The site on this DUF3768 domain-containing protein poses a mixed chemical problem. Aromatic side chains lie among many acidic groups and a few basic ones, mostly on strands and loops, so a binder must cover nonpolar surface without stranding charges away from water.

Target sequence: MNNTEKIRLQNDALRLGMVRNGLFHVTSGIADQGAGFVMRARQQVAAYNNFTLDNDPYGEHDFGAFELDGQKLFFKIDYYDLETRAGSPDPADPDVTCRVLTVMLASEY

Starting minibinder, 67 residues: GKMSKEEVIKRLKEIKKEMKKFMQEFAESDDPEERKNARILHKEAKKQFFEVVKKNGVKDFLYLFLI

Here is the predicted structure of the unmutated complex.
């Protein structure tokens, strides 16, 4: 399995809450709309499967765009070291990587 | 030679601005090829960001620049 495939599988697992060194974060634009909205946004991220060549040209599944309540949202996944103080030394290695998924309004990016 | 901390922060902010620009181009375009190119350019800028972080031993600034 090549590095891209390893990264993609781990990013897919993160959206489902199935990784140990993963974090799920929402921005203030998401959080301010209330816990119900946050939960529905998380559910849409978990179910997201609209990865295409134009939005995901490297096949890592590290970004998605969707609508909720007429608002355009993004999610992205970034790869940090375990202390989240620098970039991961090897994003394909889950033992040295903290994966952070962030949900935001597209306008907040 | 090694960049000063101030020079590194400035460079990281410049790269972050490029990343934001490319994602805005992605969000505003209906053309699949323009959208694909914007995503590629964004990913390349993000790679540069982390290379600057790694080369200069930067800690504790990533959260400030990746959201």
């Amino acid at each position: 399995m090549n590095n891209t495939e390893k990264i993609r599988l781990q990013n897919d697992a993160l959206r489902l809450g199935m990784v140990r060194n993963g974090l799920f974060h929402v921005t203030s634009g998401i959080a301010d709309q209330g816990a119900g909205f946050v939960m529905r946004a998380r559910q849409q991220v978990a179910a997201y499967n609209n990865f295409t060549l134009d939005n995901d040209p490297y096949g890592e599944h590290d970004f998605g765009a969707f609508e909720l309540d007429g608002q355009k949202l993004f999610f992205k996944i970034d790869y940090y070291d375990l202390e989240t103080r620098a970039g991961s030394p090897d994003p394909a290695d889950p033992d040295v990587t903290c994966r952070v998924l962030t949900v935001m309004l597209a306008s907040e990016y | 030679g090694k960049m000063s901390k101030e020079e590194v922060i400035k460079r990281l902010k410049e790269i972050k601005k490029e990343m934001k620009k490319f994602m805005q181009e992605f969000a505003e375009s209906d053309d699949p090829e323009e959208r694909k190119n914007a995503r590629i350019l964004h990913k390349e800028a993000k790679k540069q960001f982390f290379e600057v972080v790694k080369k200069n031993g930067v800690k504790d600034f990533l959260y400030l620049f990746l959201i």

The binder meets the site with two helices and a C-terminal loop. All structures and effects on binding are computed by a model rather than measured. Each round is compared with the baseline, the best design up to that point.

## Round 1: S4->E

Binder S4 lies in the N-terminal loop and makes no stable contact with the target. Glutamate is predicted to be tolerated, with essentially no change, and is not retained. It too stays clear of the target, which probably explains the result.

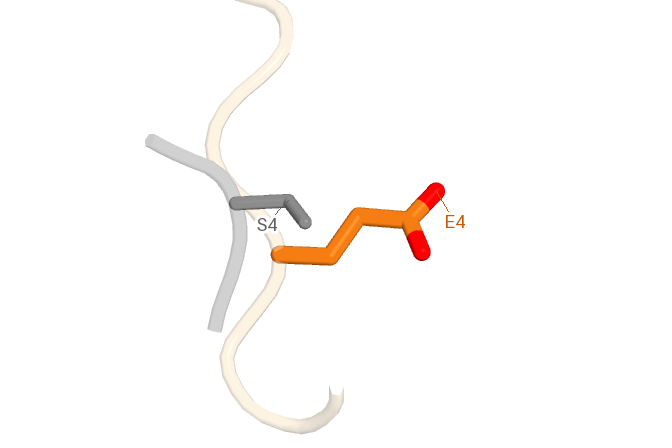
Binder S4->E, with the old side chain gray and the new one orange; target residues, blue in close-ups, are too distant to appear here. Each close-up shows one of several predicted models, with close polar atoms joined by dashes; the text counts only contacts that most of the models share.

## Round 2: L66->R

L66, in the binder's C-terminal loop, hydrogen-bonds through its backbone to target K76. Arginine here is predicted to strengthen binding and enters the baseline. R66 has no persistent partner, so direct contacts do not explain the gain, although long-range attraction to the acidic site could contribute.

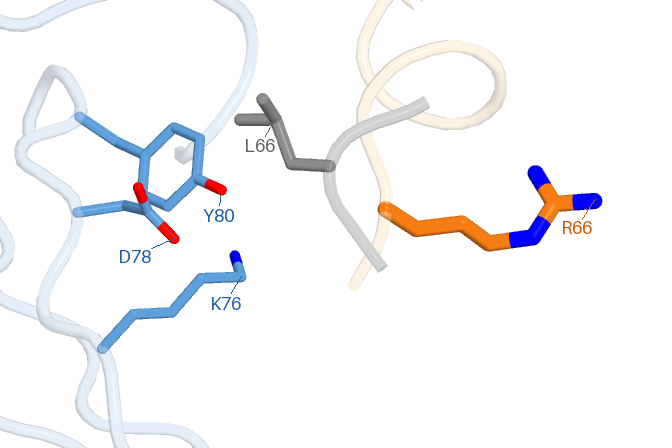
Binder L66->R with target K76, D78 and Y80.

## Round 3: R35->Q/F65->K

Binder R35, on helix 2, forms a salt bridge with target D54, while F65 in the loop rests against target D78 and Y80. The pair of mutations is strongly disfavored by the calculation and is dropped. Q35 only grazes D54, and K65 pairs with D78 but sits near the like charge of target K76. New contacts elsewhere, including a bridge from binder R39 to target D62, do not compensate. Either mutation or both could be responsible.

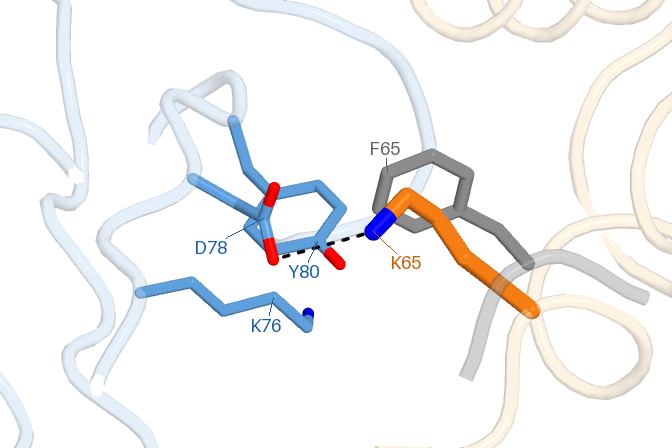
Binder F65->K with target K76, D78 and Y80.

## Round 4: F26->M/I40->E

F26 on binder helix 1 contacts target N55, F63 and F74, and I40 on helix 2 lies against target P57 and Y58. The variant is predicted to bind far more weakly, so the baseline stands. M26 keeps only F63, while E40 holds the same neighbors but places a carboxylate against their rings. Both changes plausibly degrade nonpolar packing, and this round cannot separate them.

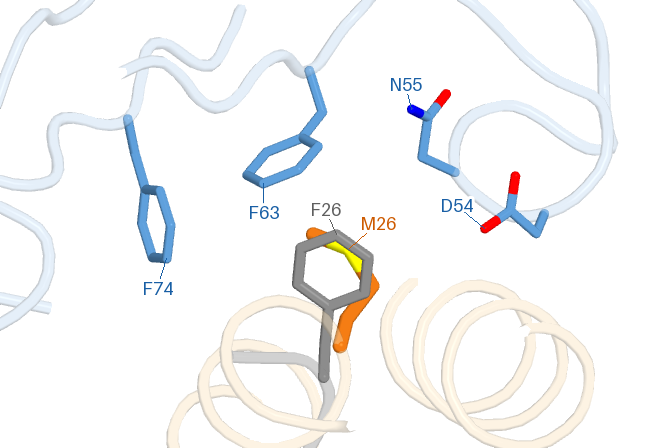
Binder F26->M in the double mutant, with target D54, N55, F63 and F74.

## Round 5: F26->M

The same replacement of binder F26, which touches target N55, F63 and F74, is now made alone. It is predicted to be severely damaging even without the second mutation. Methionine again reaches only F63, and binder H42 loses its packing against target Y109. A flexible chain appears unable to cover the surface that the flat ring spans, and F26 stays.

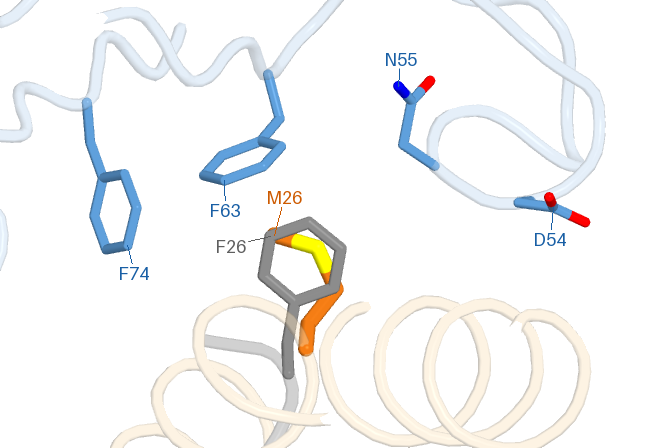
Binder F26->M alone, with target D54, N55, F63 and F74.

## Round 6: I40->Y

Binder I40 sits against P57 and Y58 in a target loop. Tyrosine is predicted to diminish binding and is discarded. It retains Y58 but loses P57, suggesting that a compact aliphatic group fits this spot better than a long aromatic one.

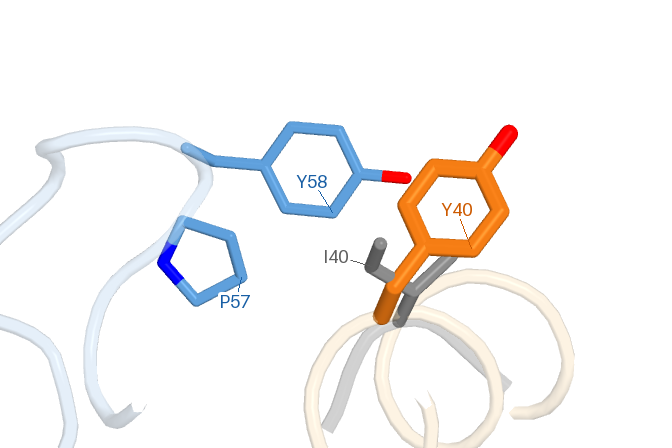
Binder I40->Y beside target P57 and Y58.

## Round 7: R35->E

This mutation reverses the charge of binder R35, the salt-bridge partner of target D54. The calculation disfavors it, and arginine remains. E35 scarcely reaches D54, and although binder P32 gains contact with that aspartate and R39 bridges to target D62, the lost charge pair probably matters more.

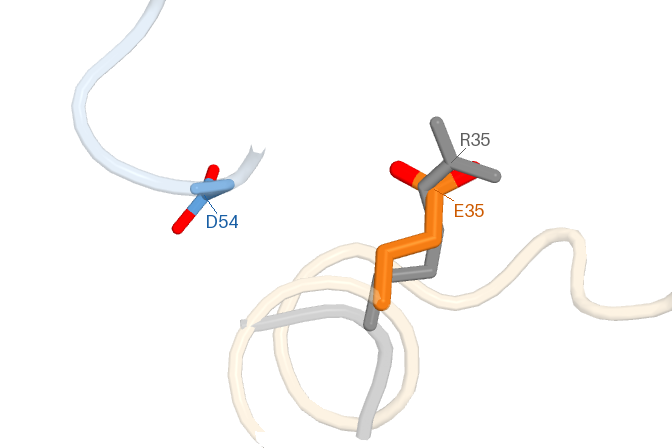
Binder R35->E beside target D54.

## Round 8: K36->I

K36 on binder helix 2 leans on target D54 and P57 and shares a backbone-to-backbone hydrogen bond with D54. Isoleucine is predicted to weaken binding and is not kept. It contacts target L53 and D54 but lacks the hydrogen bond and the P57 contact, perhaps because its branching hinders close approach of the backbones.

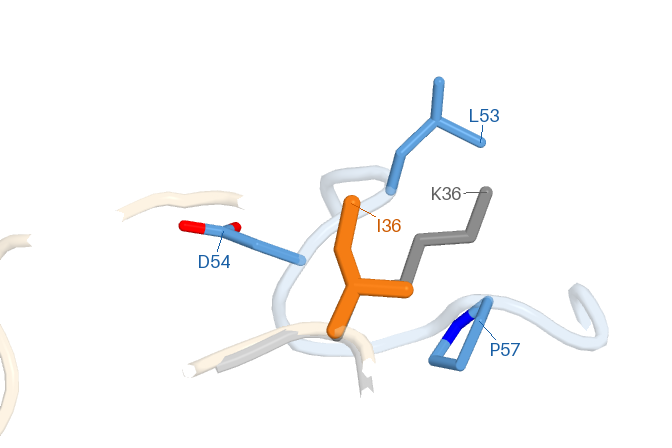
Binder K36->I with target L53, D54 and P57.

## Round 9: F50->L/L62->I

Binder F50, on helix 2, covers target Y80 and G87, and binder L62 in the loop meets target Y80, T84 and R85. The double mutant is predicted to bind more weakly and is set aside. L50 merely brushes G87, while I62 keeps Y80 and R85 but not T84. Thinner packing is the likely cause, though neither mutation is isolated.

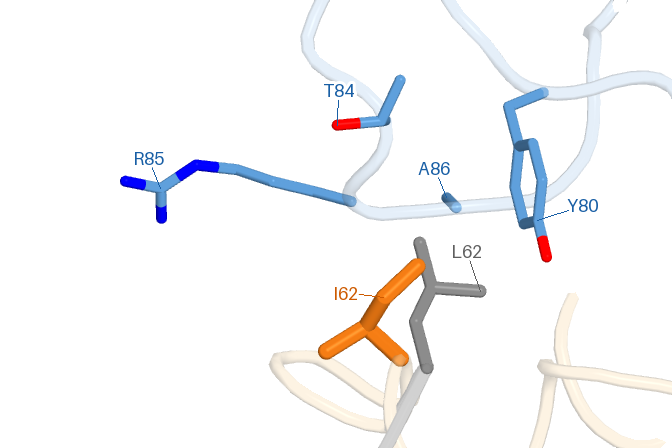
Binder L62->I with target Y80, T84, R85 and A86.

## Round 10: M23->K

M23 on binder helix 1 nestles among target F63, F74 and Y109. Lysine is predicted to weaken binding sharply, and methionine stays. The variant cannot be placed reliably on the target, so its contacts are unknown. The cost of burying a charge in this aromatic cluster is a reasonable explanation.

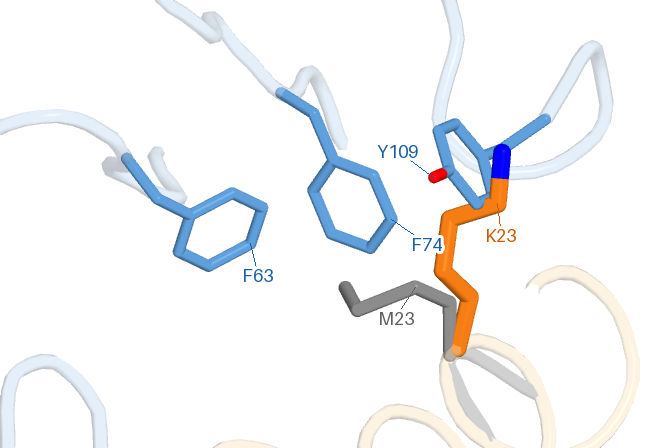
Binder M23->K laid onto the earlier design's pose, with target F63, F74 and Y109.

## Round 11: D60->K

In the baseline, binder loop residue D60 makes only glancing contact with target R85. Lysine is predicted to boost binding and is carried forward with R66. K60 has no lasting partner, but binder V53, F61 and I67 gain contacts with target A86, T84 and K76, respectively. The benefit may come from a resettled loop or from a net charge better matched to the acidic site.

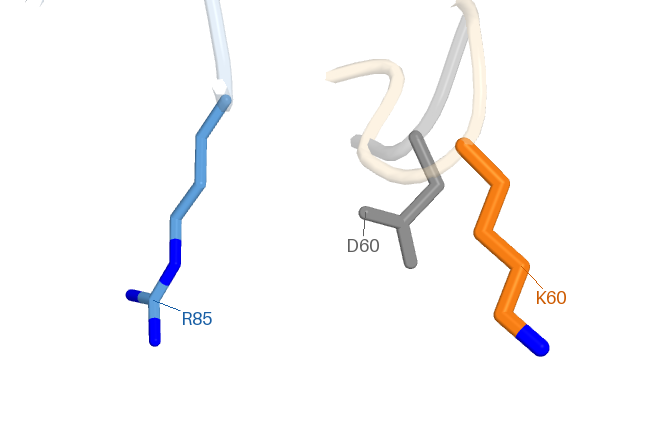
Binder D60->K near target R85.

## Round 12: P32->K/I67->P

P32 on binder helix 2 touches target D54, and the terminal I67 contacts target T27, K76, M104, E108 and Y109. This variant is predicted to bind more tightly, and both mutations join the baseline. K32 still lies against D54, while P67 keeps M104 and Y109 and makes a backbone hydrogen bond to K76. Added positive charge near D54 or a stiffer terminus could help, but their shares are unresolved.

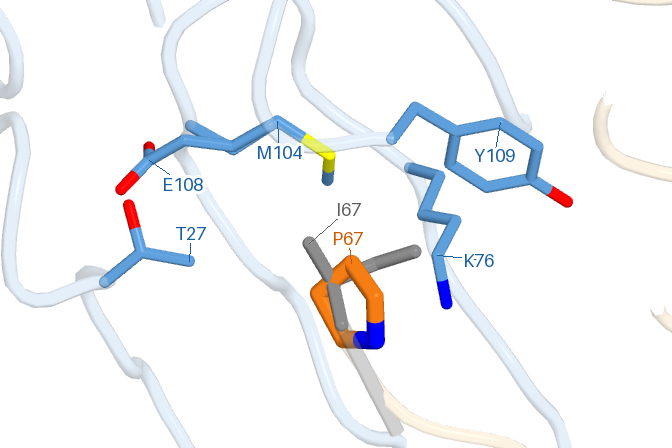
Binder I67->P with target T27, K76, M104, E108 and Y109.

## Round 13: R39->L/L62->F

R39 on binder helix 2 hydrogen-bonds to the backbone of target N55 and lies along N55, P57 and F63; binder L62 touches target Y80. Together the mutations are predicted to be highly damaging, and neither is kept. Both new residues preserve the packing partners, but leucine cannot make the N55 bond, and binder P67 loses its bond to target K76. These polar losses may account for the result, with each mutation's part unknown.

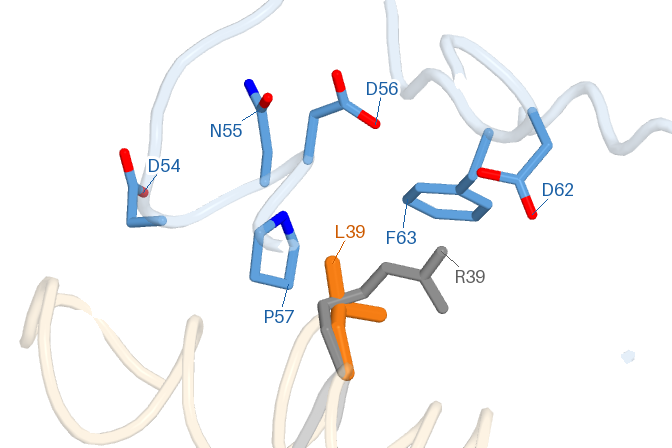
Binder R39->L with nearby target residues, including N55, P57 and F63.

## Round 14: K46->R

K46 on binder helix 2 forms a salt bridge with target D78. Arginine is strongly disfavored by the calculation, so lysine remains. R46 bridges to both target D62 and D78 and bonds to the backbone of target I77, so its own contacts do not explain the penalty. The cost may be indirect, since binder P67 loses its bond to target K76 and its contact with Y109.

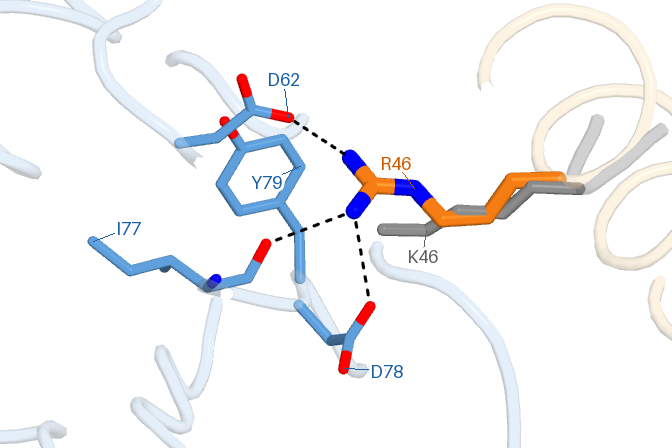
Binder K46->R with target D62, I77, D78 and Y79.

## Round 15: F65->I

The ring of binder F65 lies against target D78 and Y80. Isoleucine is predicted to diminish binding and is rejected. I65 makes no sustained contact, and binder F61 also lets go of target Y80, R85 and A86, although binder L62 picks up R85 and A86. The ring at position 65 may help seat the whole loop.

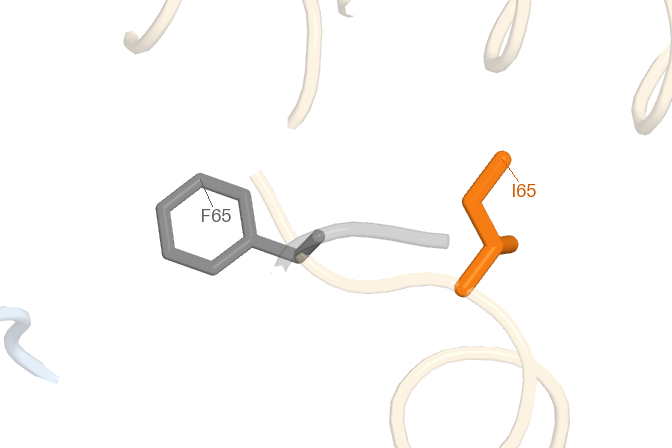
Binder F65->I, with the old binder laid onto the new pose and no target residue near enough to draw.

## Round 16: F61->V

Binder loop residue F61 spans target Y80, R85 and A86. With valine the design is predicted to bind more weakly, leaving the baseline unchanged. V61 has no stable partner, probably because it is too short. Binder L62 takes up R85 and A86, but P67 loses its bond to target K76 and its contact with Y109.

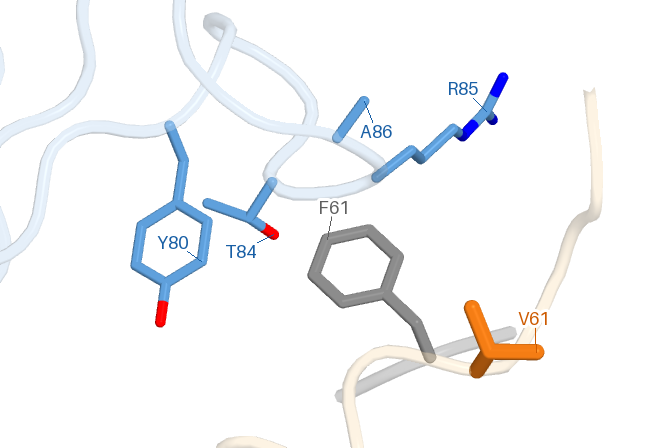
Binder F61->V with target Y80, T84, R85 and A86.

## Round 17: F61->T

Threonine now replaces the same binder ring over target Y80, R85 and A86. It is predicted to weaken binding greatly and is also discarded. Like valine, it fails to engage the target, and binder P67 suffers the same losses. The two replacements are similar in size, so threonine's polarity may explain the larger penalty.

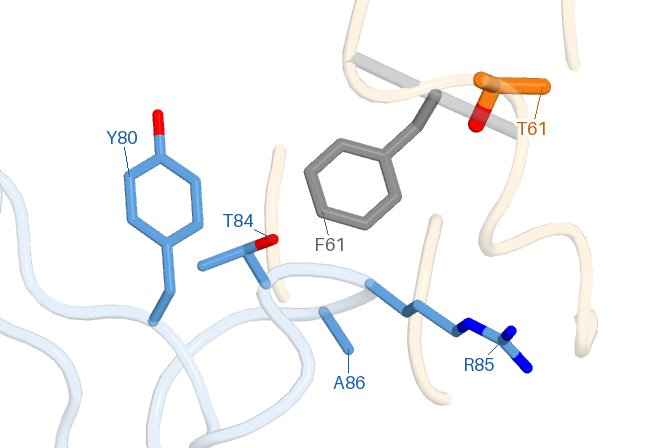
Binder F61->T with target Y80, T84, R85 and A86.

## Round 18: L62->Y

Binder L62 rests on target Y80. The calculation heavily disfavors tyrosine, and leucine is retained. Y62 leaves Y80 for target T84 and R85, hydrogen-bonding to the T84 backbone, while binder P67 loses target Y109. The new bond seems a poor exchange for nonpolar contact with Y80.

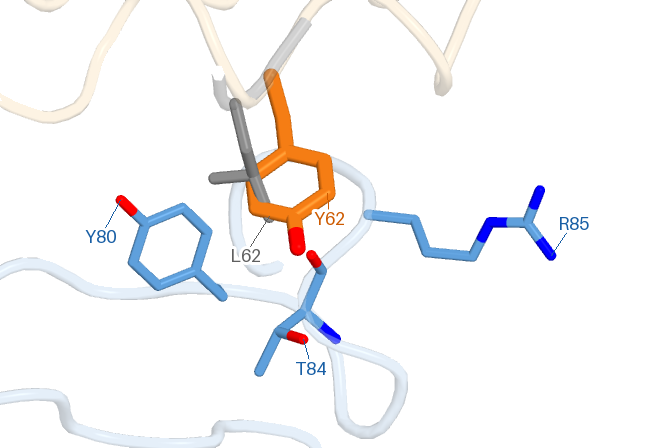
Binder L62->Y with target Y80, T84 and R85.

## Round 19: K20->Q/F26->K

On binder helix 1, K20 lies against target Y109, and F26 against target N55 and F63. The combination is predicted to diminish binding steeply and is not adopted. Q20 keeps Y109, but K26 finds no stable partner, the binder shifts, and its K36 and F61 lose contacts. Removal of the ring is the likelier cause given round 5, although a contribution from Q20 cannot be excluded.

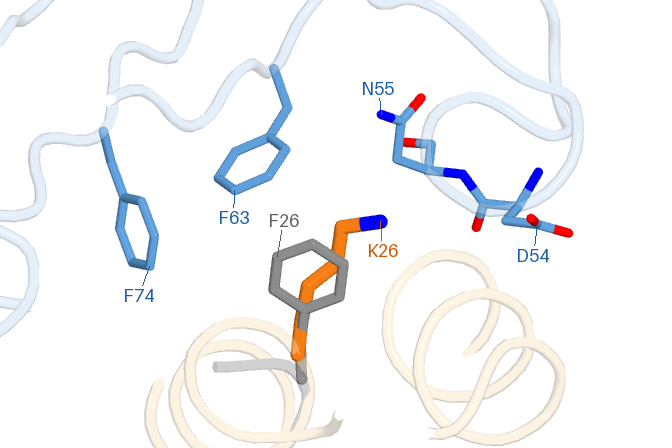
Binder F26->K with target D54, N55, F63 and F74.

## The resulting design

The best design carries P32->K/D60->K/L66->R/I67->P. It is predicted to bind far more tightly than the start, and its interface is modelled with confidence.

Final sequence: GKMSKEEVIKRLKEIKKEMKKFMQEFAESDDKEERKNARILHKEAKKQFFEVVKKNGVKKFLYLFRP

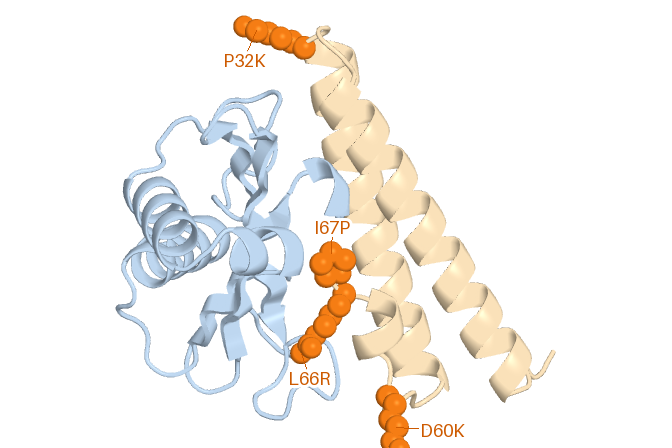
The final complex, with the target pale blue, the binder pale orange and the side chains that differ from the start as orange spheres.

## What the target asks of a binder

The predictions favor nonpolar cover for both aromatic patches on the target. Binder M23 and F26 serve the patch formed by target F63, F74 and Y109, with an uncharged chain preferred at 23 and a ring at 26. Around target Y80, phenylalanine is favored at binder positions 61 and 65 and leucine at 62. Binder F50 covers the same patch, but was changed only in combination.

Along the acidic stretch, the predictions favor keeping the contacts of binder helix 2. R35 pairs with target D54, K36 bonds to that residue's backbone, a compact I40 fits target P57 and Y58, and lysine at 46 pairs with target D78. The model also bonds binder R39 to the backbone of target N55, H42 to target Y109, and K43 to target E60 and D62, though none of these was tested alone.

The favored changes lie toward the edges of the interface, adding positive charge at binder positions 60 and 66, and at 32 together with a terminal proline. The predictions argue against a charge at 23, an acid at 35, isoleucine at 36, tyrosine at 40 or 62, loss of the rings at 26, 61 or 65, and even the seemingly conservative arginine at 46.